Engineer: The target is an RcnB family protein from Phenylobacterium sp.

Target sequence: APQHWQAGRSPTVFQSQARFHAGGYRPPQGYYARSWGYGQFLPRTWFARNYWLSDFLDFGLPYPPPGFTWVRVGPDALMIDQYSGRIVQVVRGIFW

Starting binder, a 90-residue minibinder: NVVKRIIRFLFRALDMTEEERIEFFETLSKLDEGVLRRFIKYLENQLQYAKQFLEDASGDPDSEVAKAFRSYIKKLERLRRFFRRFRRRQ

A model of the two together, with the target as the first chain:
Amino acid sequence: APQHWQAGRSPTVFQSQARFHAGGYRPPQGYYARSWGYGQFLPRTWFARNYWLSDFLDFGLPYPPPGFTWVRVGPDALMIDQYSGRIVQVVRGIFW
Amino acid sequence: NVVKRIIRFLFRALDMTEEERIEFFETLSKLDEGVLRRFIKYLENQLQYAKQFLEDASGDPDSEVAKAFRSYIKKLERLRRFFRRFRRRQ
Repeated sequence: APQHWQAGRSPTVFQSQARFHAGGYRPPQGYYARSWGYGQFLPRTWFARNYWLSDFLDFGLPYPPPGFTWVRVGPDALMIDQYSGRIVQVVRGIFW
Repeated sequence: NVVKRIIRFLFRALDMTEEERIEFFETLSKLDEGVLRRFIKYLENQLQYAKQFLEDASGDPDSEVAKAFRSYIKKLERLRRFFRRFRRRQ
């Protein structure tokens, strides 16, 4: 049977099997632990360039299509539309 | 590391002309006999990833996200067709 997309579930949101310590991280203003899901939008300051994971290959994250980027939000890595902040993939618990 | 280098080569190759690809991959294959095999394997993995994403996110086929992933898949498929021709020439 064909797979069915469901917001906040399925392969677009999954738990990481690995954890990485990436020092120097400061959460954005107003941050507190919450679950992000497919199709939601990050606030503009939460995907400022300093949150972009230019080293995403070191964490085993797939190369994003053009126009998308990986950003860190707390313990998670999110693939987003780099202009709108729309979330297209969430890897939970990849950082500590 | 060799794996990261191969991935970077993939994304450079997406924008090359066919003539540029022939020269690039002939040079690369002379330097590392297994490089084409590893490149093709990574390319297939990326296609599987992107196609699975589209199937899972099949709510709105006209969304900007769906359009971007279809465009990406088309580029990857074009590169895969190039590699199938390139391997046959060997």

Analyst: All the structures and binding effects here come from a prediction model, not from laboratory measurement.

Engineer: The first round tries F11L, in the binder's first helix. What happens?

Analyst: The predicted effect is negative. Leucine still touches target Y63, as phenylalanine does, but the binder settles differently, and its K4 and V65 lose contact with target L57 and R86, respectively. A flat aromatic ring may fit against that tyrosine better than a branched side chain. The starting design remains the baseline.

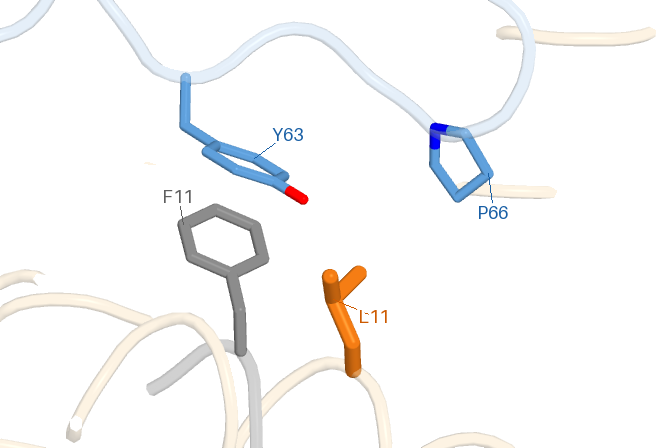
F11L beside target Y63 and P66, with the old side chain gray, the new one orange and target residues blue. These views use one predicted model apiece and draw its polar contacts as dashes; the text goes by what most predictions agree on, which may be fewer bonds.

Engineer: What about A68N, in the fourth helix?

Analyst: It is predicted to bind much more weakly. The alanine rests against target F68, and with asparagine there the binder has no reliable placement. A larger, polar group probably suits this close, nonpolar contact poorly.

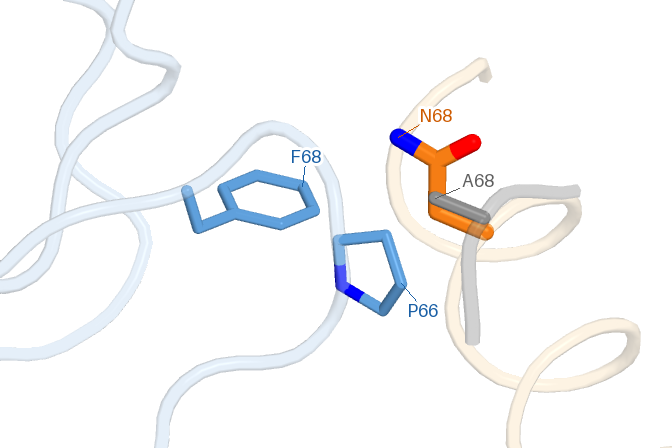
A68N with target P66 and F68.

Engineer: Back at binder position 11, how does F11W fare?

Analyst: The predicted effect is strongly negative. The phenylalanine's contact with target Y63 gives way to a complex too uncertain to interpret. Since leucine also falls short, the site seems sensitive to both size and shape, and being aromatic is not enough.

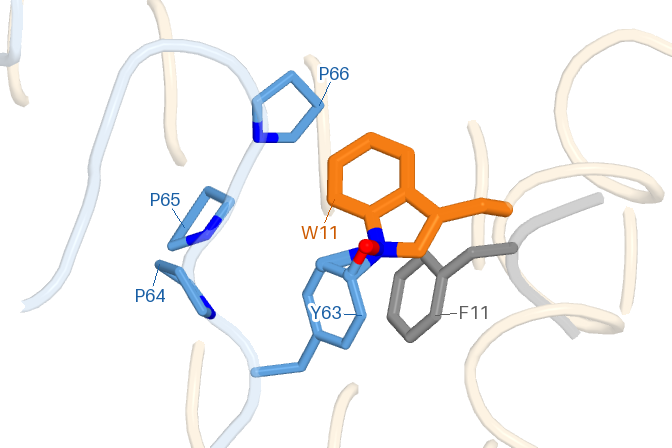
F11W near target Y63, P64, P65 and P66.

Engineer: And A57E, in the third helix?

Analyst: This design is predicted to bind more weakly. Alanine lies against target Y38, whereas glutamate forms a hydrogen bond with it. That bond may not repay the cost of drawing a charged group out of water and giving up a small nonpolar contact.

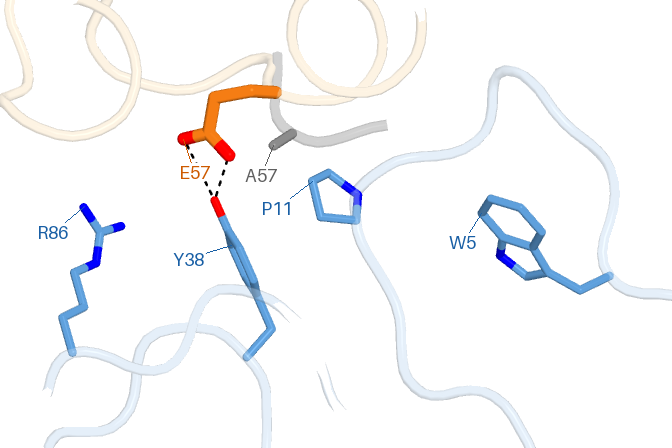
A57E among target W5, P11, Y38 and R86.

Engineer: What does the neighboring change D56L do?

Analyst: Its predicted effect is negative. Aspartate only grazes target S10 and P11, while leucine makes fuller contact with P11. However, binder A57 comes away from target Y38, so the local gain may be paid for next door.

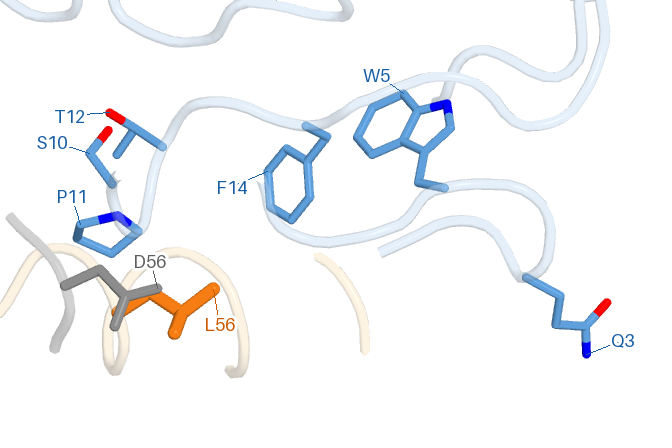
D56L with target Q3, W5, S10, P11, T12 and F14.

Engineer: How about V65M, in the fourth helix?

Analyst: The binder is predicted to bind far more weakly. Valine sits against target R86 and V88, but the methionine version yields no dependable arrangement. Both residues are hydrophobic, so the likely difficulty is fitting a longer chain where a compact one sits.

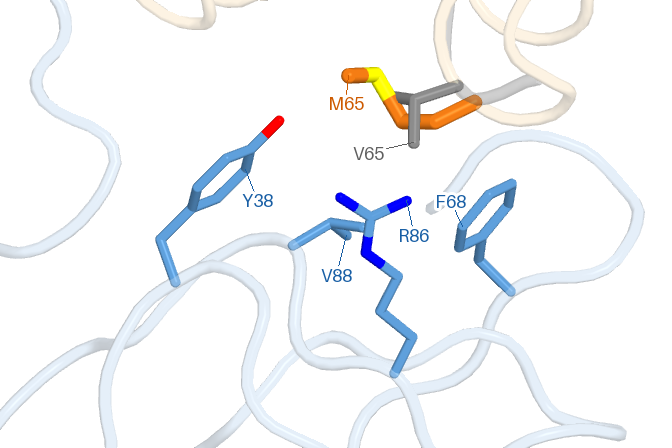
V65M with target Y38, F68, R86 and V88.

Engineer: E55R reverses a charge on the third helix. What follows?

Analyst: The predicted effect is roughly neutral. Neither side chain keeps a consistent contact with the target. Elsewhere, binder Q52 meets target R9 while binder V65 leaves target R86, and these may offset each other. The baseline is still the starting design.

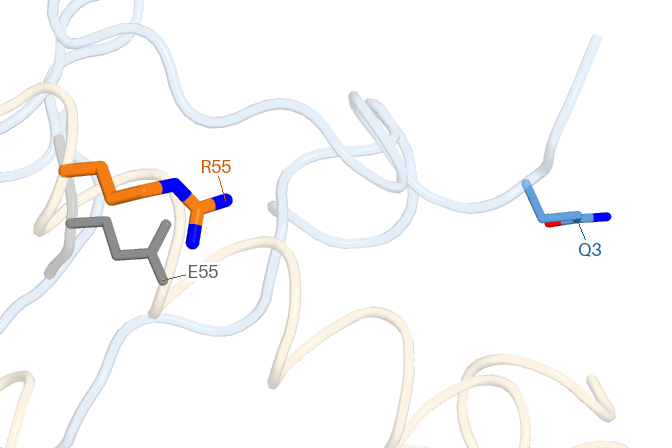
E55R near target Q3.

Engineer: And E55Q, at the same position?

Analyst: The predicted effect is positive, and E55Q enters the baseline. Like glutamate, glutamine has no lasting contact with the target, so the contacts do not explain the gain. Losing the negative charge cannot be the whole answer, because arginine removes it too.

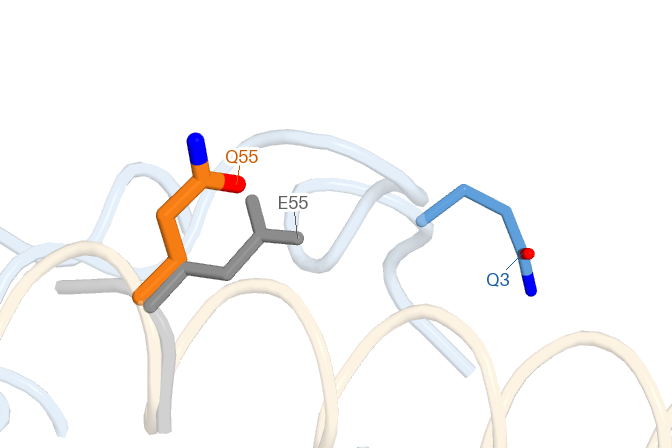
E55Q near target Q3.

Engineer: With Q55 in place, what does Y72M do in the fourth helix?

Analyst: The design is predicted to bind more tightly, so M72 is carried forward too. Tyrosine lies against target P65 and P66 and hydrogen-bonds to the backbone of target Y63. Methionine retains only the P65 contact, but other binder residues gain: Q46 reaches target Y63, A68 reaches P65, and F69 reaches M79. A slimmer, flexible side chain plausibly lets the surrounding surfaces close together, outweighing the lost bond.

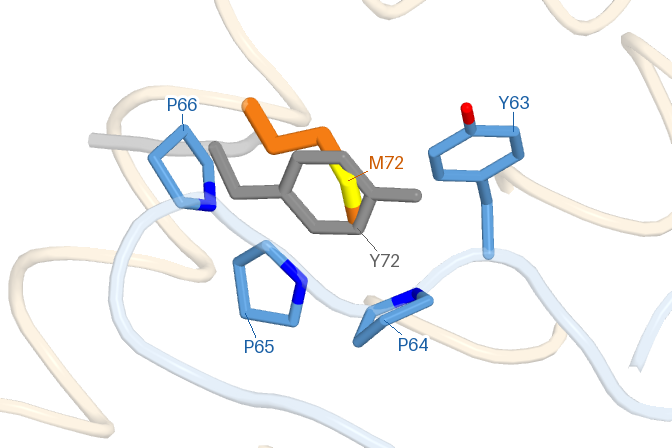
Y72M along target Y63, P64, P65 and P66.

Engineer: What comes of D56E on this new baseline?

Analyst: Predicted binding is about the same, and D56 stays. The aspartate now rests against target P11, and glutamate does likewise. With charge and contact preserved, the extra length seems to matter little.

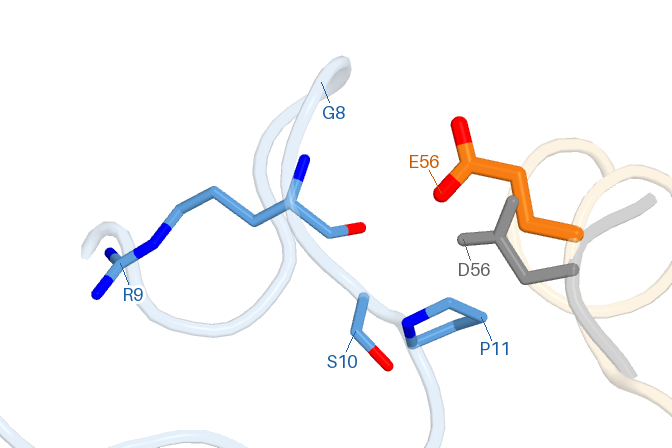
D56E beside target G8, R9, S10 and P11.

Engineer: The next round is F53L, in the third helix. How does it go?

Analyst: The predicted effect is strongly negative. Phenylalanine lies against V88 and Q89 on a target strand, whereas leucine touches P11 in a loop, and the binder moves. Binder K4 gains contact with target D58 and binder Y49 with M79, but binder Q46 loses target Y63 and F69 loses M79. The ring's broad face probably helps seat the helix on that strand.

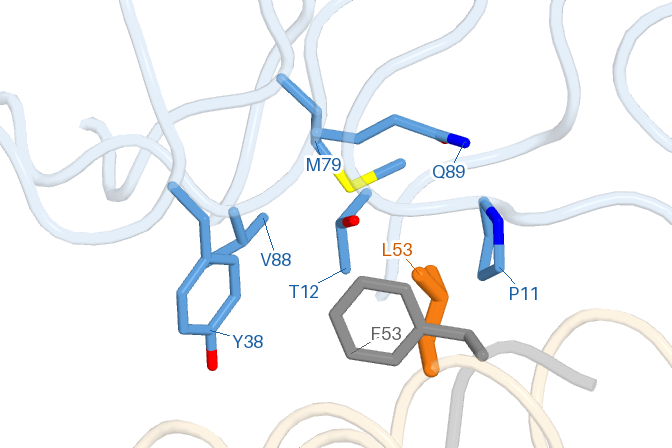
F53L among target P11, T12, Y38, M79, V88 and Q89.

Engineer: What about Y49Q, one helical turn away?

Analyst: It is predicted to bind much more weakly. Tyrosine touches target W5, P62 and Q89 and hydrogen-bonds to Q89. Glutamine keeps P62 and bonds to the backbone of target G60 instead, while the binder repositions and its K4 presses against target D58. A different hydrogen bond apparently cannot replace a ring that spans these parts of the target.

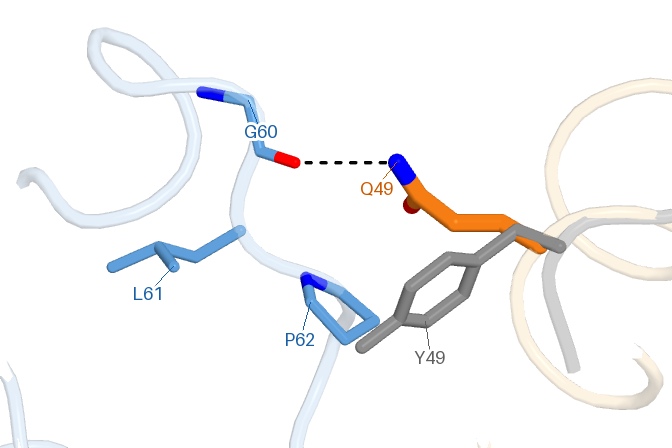
Y49Q with target G60, L61 and P62, the old binder overlaid on the new pose.

Engineer: And Y42M, earlier in that helix?

Analyst: Here the predicted effect is negative. Tyrosine contacts target L57 and hydrogen-bonds to the backbone of target Y63. Methionine holds neither, although binder K4 gains contact with target D58. The same substitution helps at position 72, but here the tyrosine's reach and hydroxyl seem to matter, and little makes up for their loss.

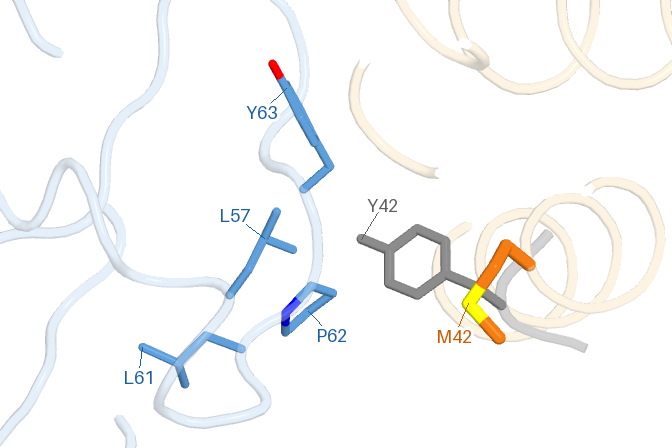
Y42M with target L57, L61, P62 and Y63.

Engineer: What does E64Q do in the fourth helix?

Analyst: The predicted effect is essentially neutral, so the baseline keeps E64. Glutamate only brushes target F68, and glutamine brushes F68 and D81. Such glancing contacts probably leave little riding on this charge.

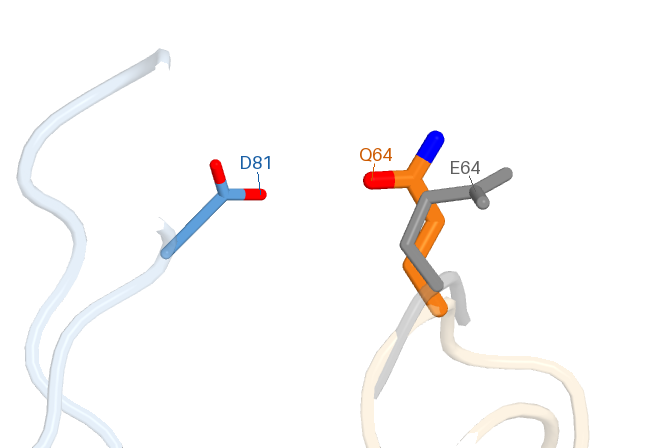
E64Q near target D81.

Engineer: How does Y49V turn out?

Analyst: This version is predicted to bind far more weakly. Valine keeps target P62 but loses W5 and Q89, including the hydrogen bond. The binder moves: its Q46 loses both its contact and its bond with target Y63, its F53 trades target V88 for W5 and F14, and its K4 leans on target D58. Taken with glutamine, this suggests that a smaller residue, polar or not, cannot hold the arrangement.

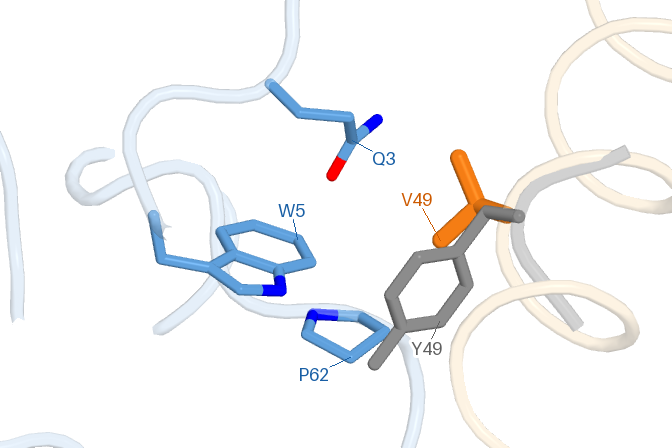
Y49V with target Q3, W5 and P62, the old binder overlaid on the new pose.

Engineer: What about I6Y, in the first helix?

Analyst: The design is predicted to bind more tightly, and Y6 joins Q55 and M72 in the baseline. Neither isoleucine nor tyrosine engages the target consistently, so the contacts offer no explanation. An effect on the binder's own structure is possible, but that is conjecture.

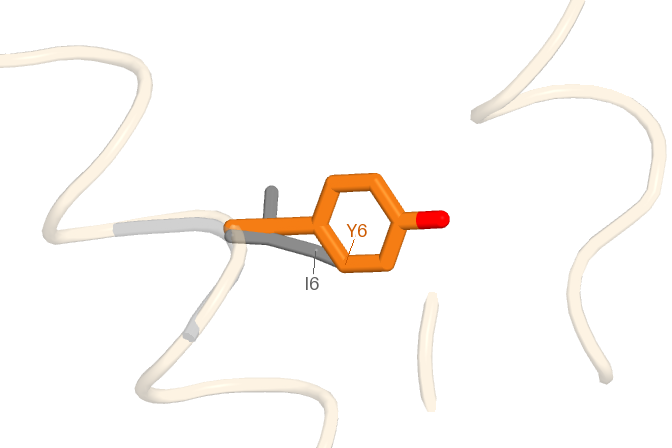
I6Y, with no target residue near enough to draw.

Engineer: What does F11L do now that the baseline has all three changes?

Analyst: The predicted effect is again negative. Phenylalanine rests against target Y63, which leucine now only skims. Binder K4 and R8 lose target L57, and binder Y42 loses its bond to the Y63 backbone. New contacts, from binder V3 to target L57, Q46 to P62 and Y49 to M79, do not appear to compensate. The ring may help keep nearby interactions aligned.

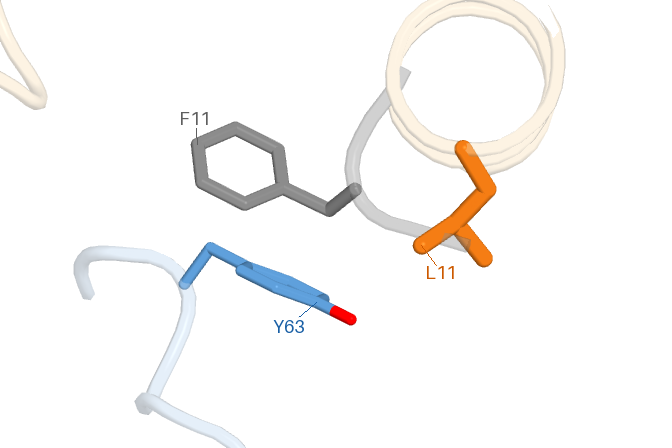
F11L beside target Y63.

Engineer: And Y49V on this same baseline?

Analyst: Once more, it is predicted to bind much more weakly. Valine touches both target W5 and P62 this time, but the contact and hydrogen bond with Q89 are gone, the binder is displaced, and its R8 leaves target L57. Every replacement tried at position 49 loses Q89, which suggests that reaching it is an important part of the tyrosine's role.

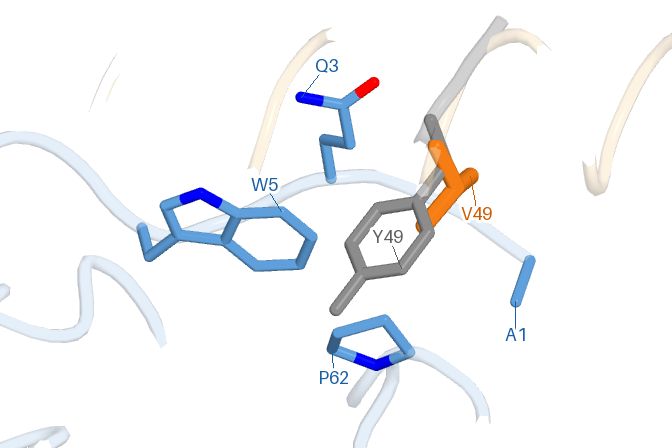
Y49V with target A1, Q3, W5 and P62, the old binder overlaid on the new pose.

Engineer: Which design comes out best overall?

Analyst: The one carrying E55Q, Y72M and I6Y. It is predicted to bind much more tightly than the starting design, and its modelled interface is confident.

Final sequence: NVVKRYIRFLFRALDMTEEERIEFFETLSKLDEGVLRRFIKYLENQLQYAKQFLQDASGDPDSEVAKAFRSMIKKLERLRRFFRRFRRRQ

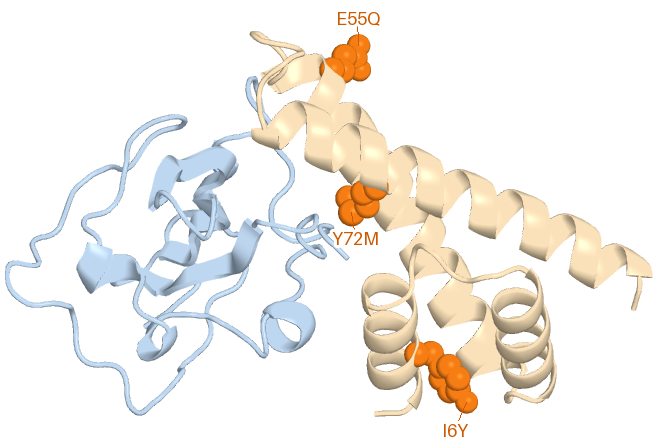
The whole final complex, with the target pale blue, the binder pale orange and the side chains that differ from the start as orange spheres.

Engineer: So what does this target want from a binder?

Analyst: The predictions favor aromatic side chains at four binder positions: F11 against target Y63, Y42 against L57 and bonded to the Y63 backbone, Y49 spanning W5, P62 and Q89 with a bond to Q89, and F53 against V88 and Q89.

They favor small nonpolar residues where the fit appears close: binder A57 at target Y38, V65 at F68 and V88, and A68 at P65 and F68. Beside target P65, flexible methionine is preferred to tyrosine at binder position 72. Against target P11, either acidic residue serves at binder position 56. Binder Q55 and Y6 are favored as well, without a direct contact to explain why.

Other binder residues support the modelled interface, though no round varies them. K4, I7 and R8 gather around target L57, with K4 forming a salt bridge to D58 and R8 bonding to the S54 backbone. Q46 bonds to the target's Y63 backbone, and F69 touches P65 and M79.

The predictions argue against shrinking the four aromatics, enlarging F11 to tryptophan, or putting longer or polar side chains at the close-fitting positions. They also warn against valuing a new hydrogen bond or hydrophobic contact without checking what it displaces.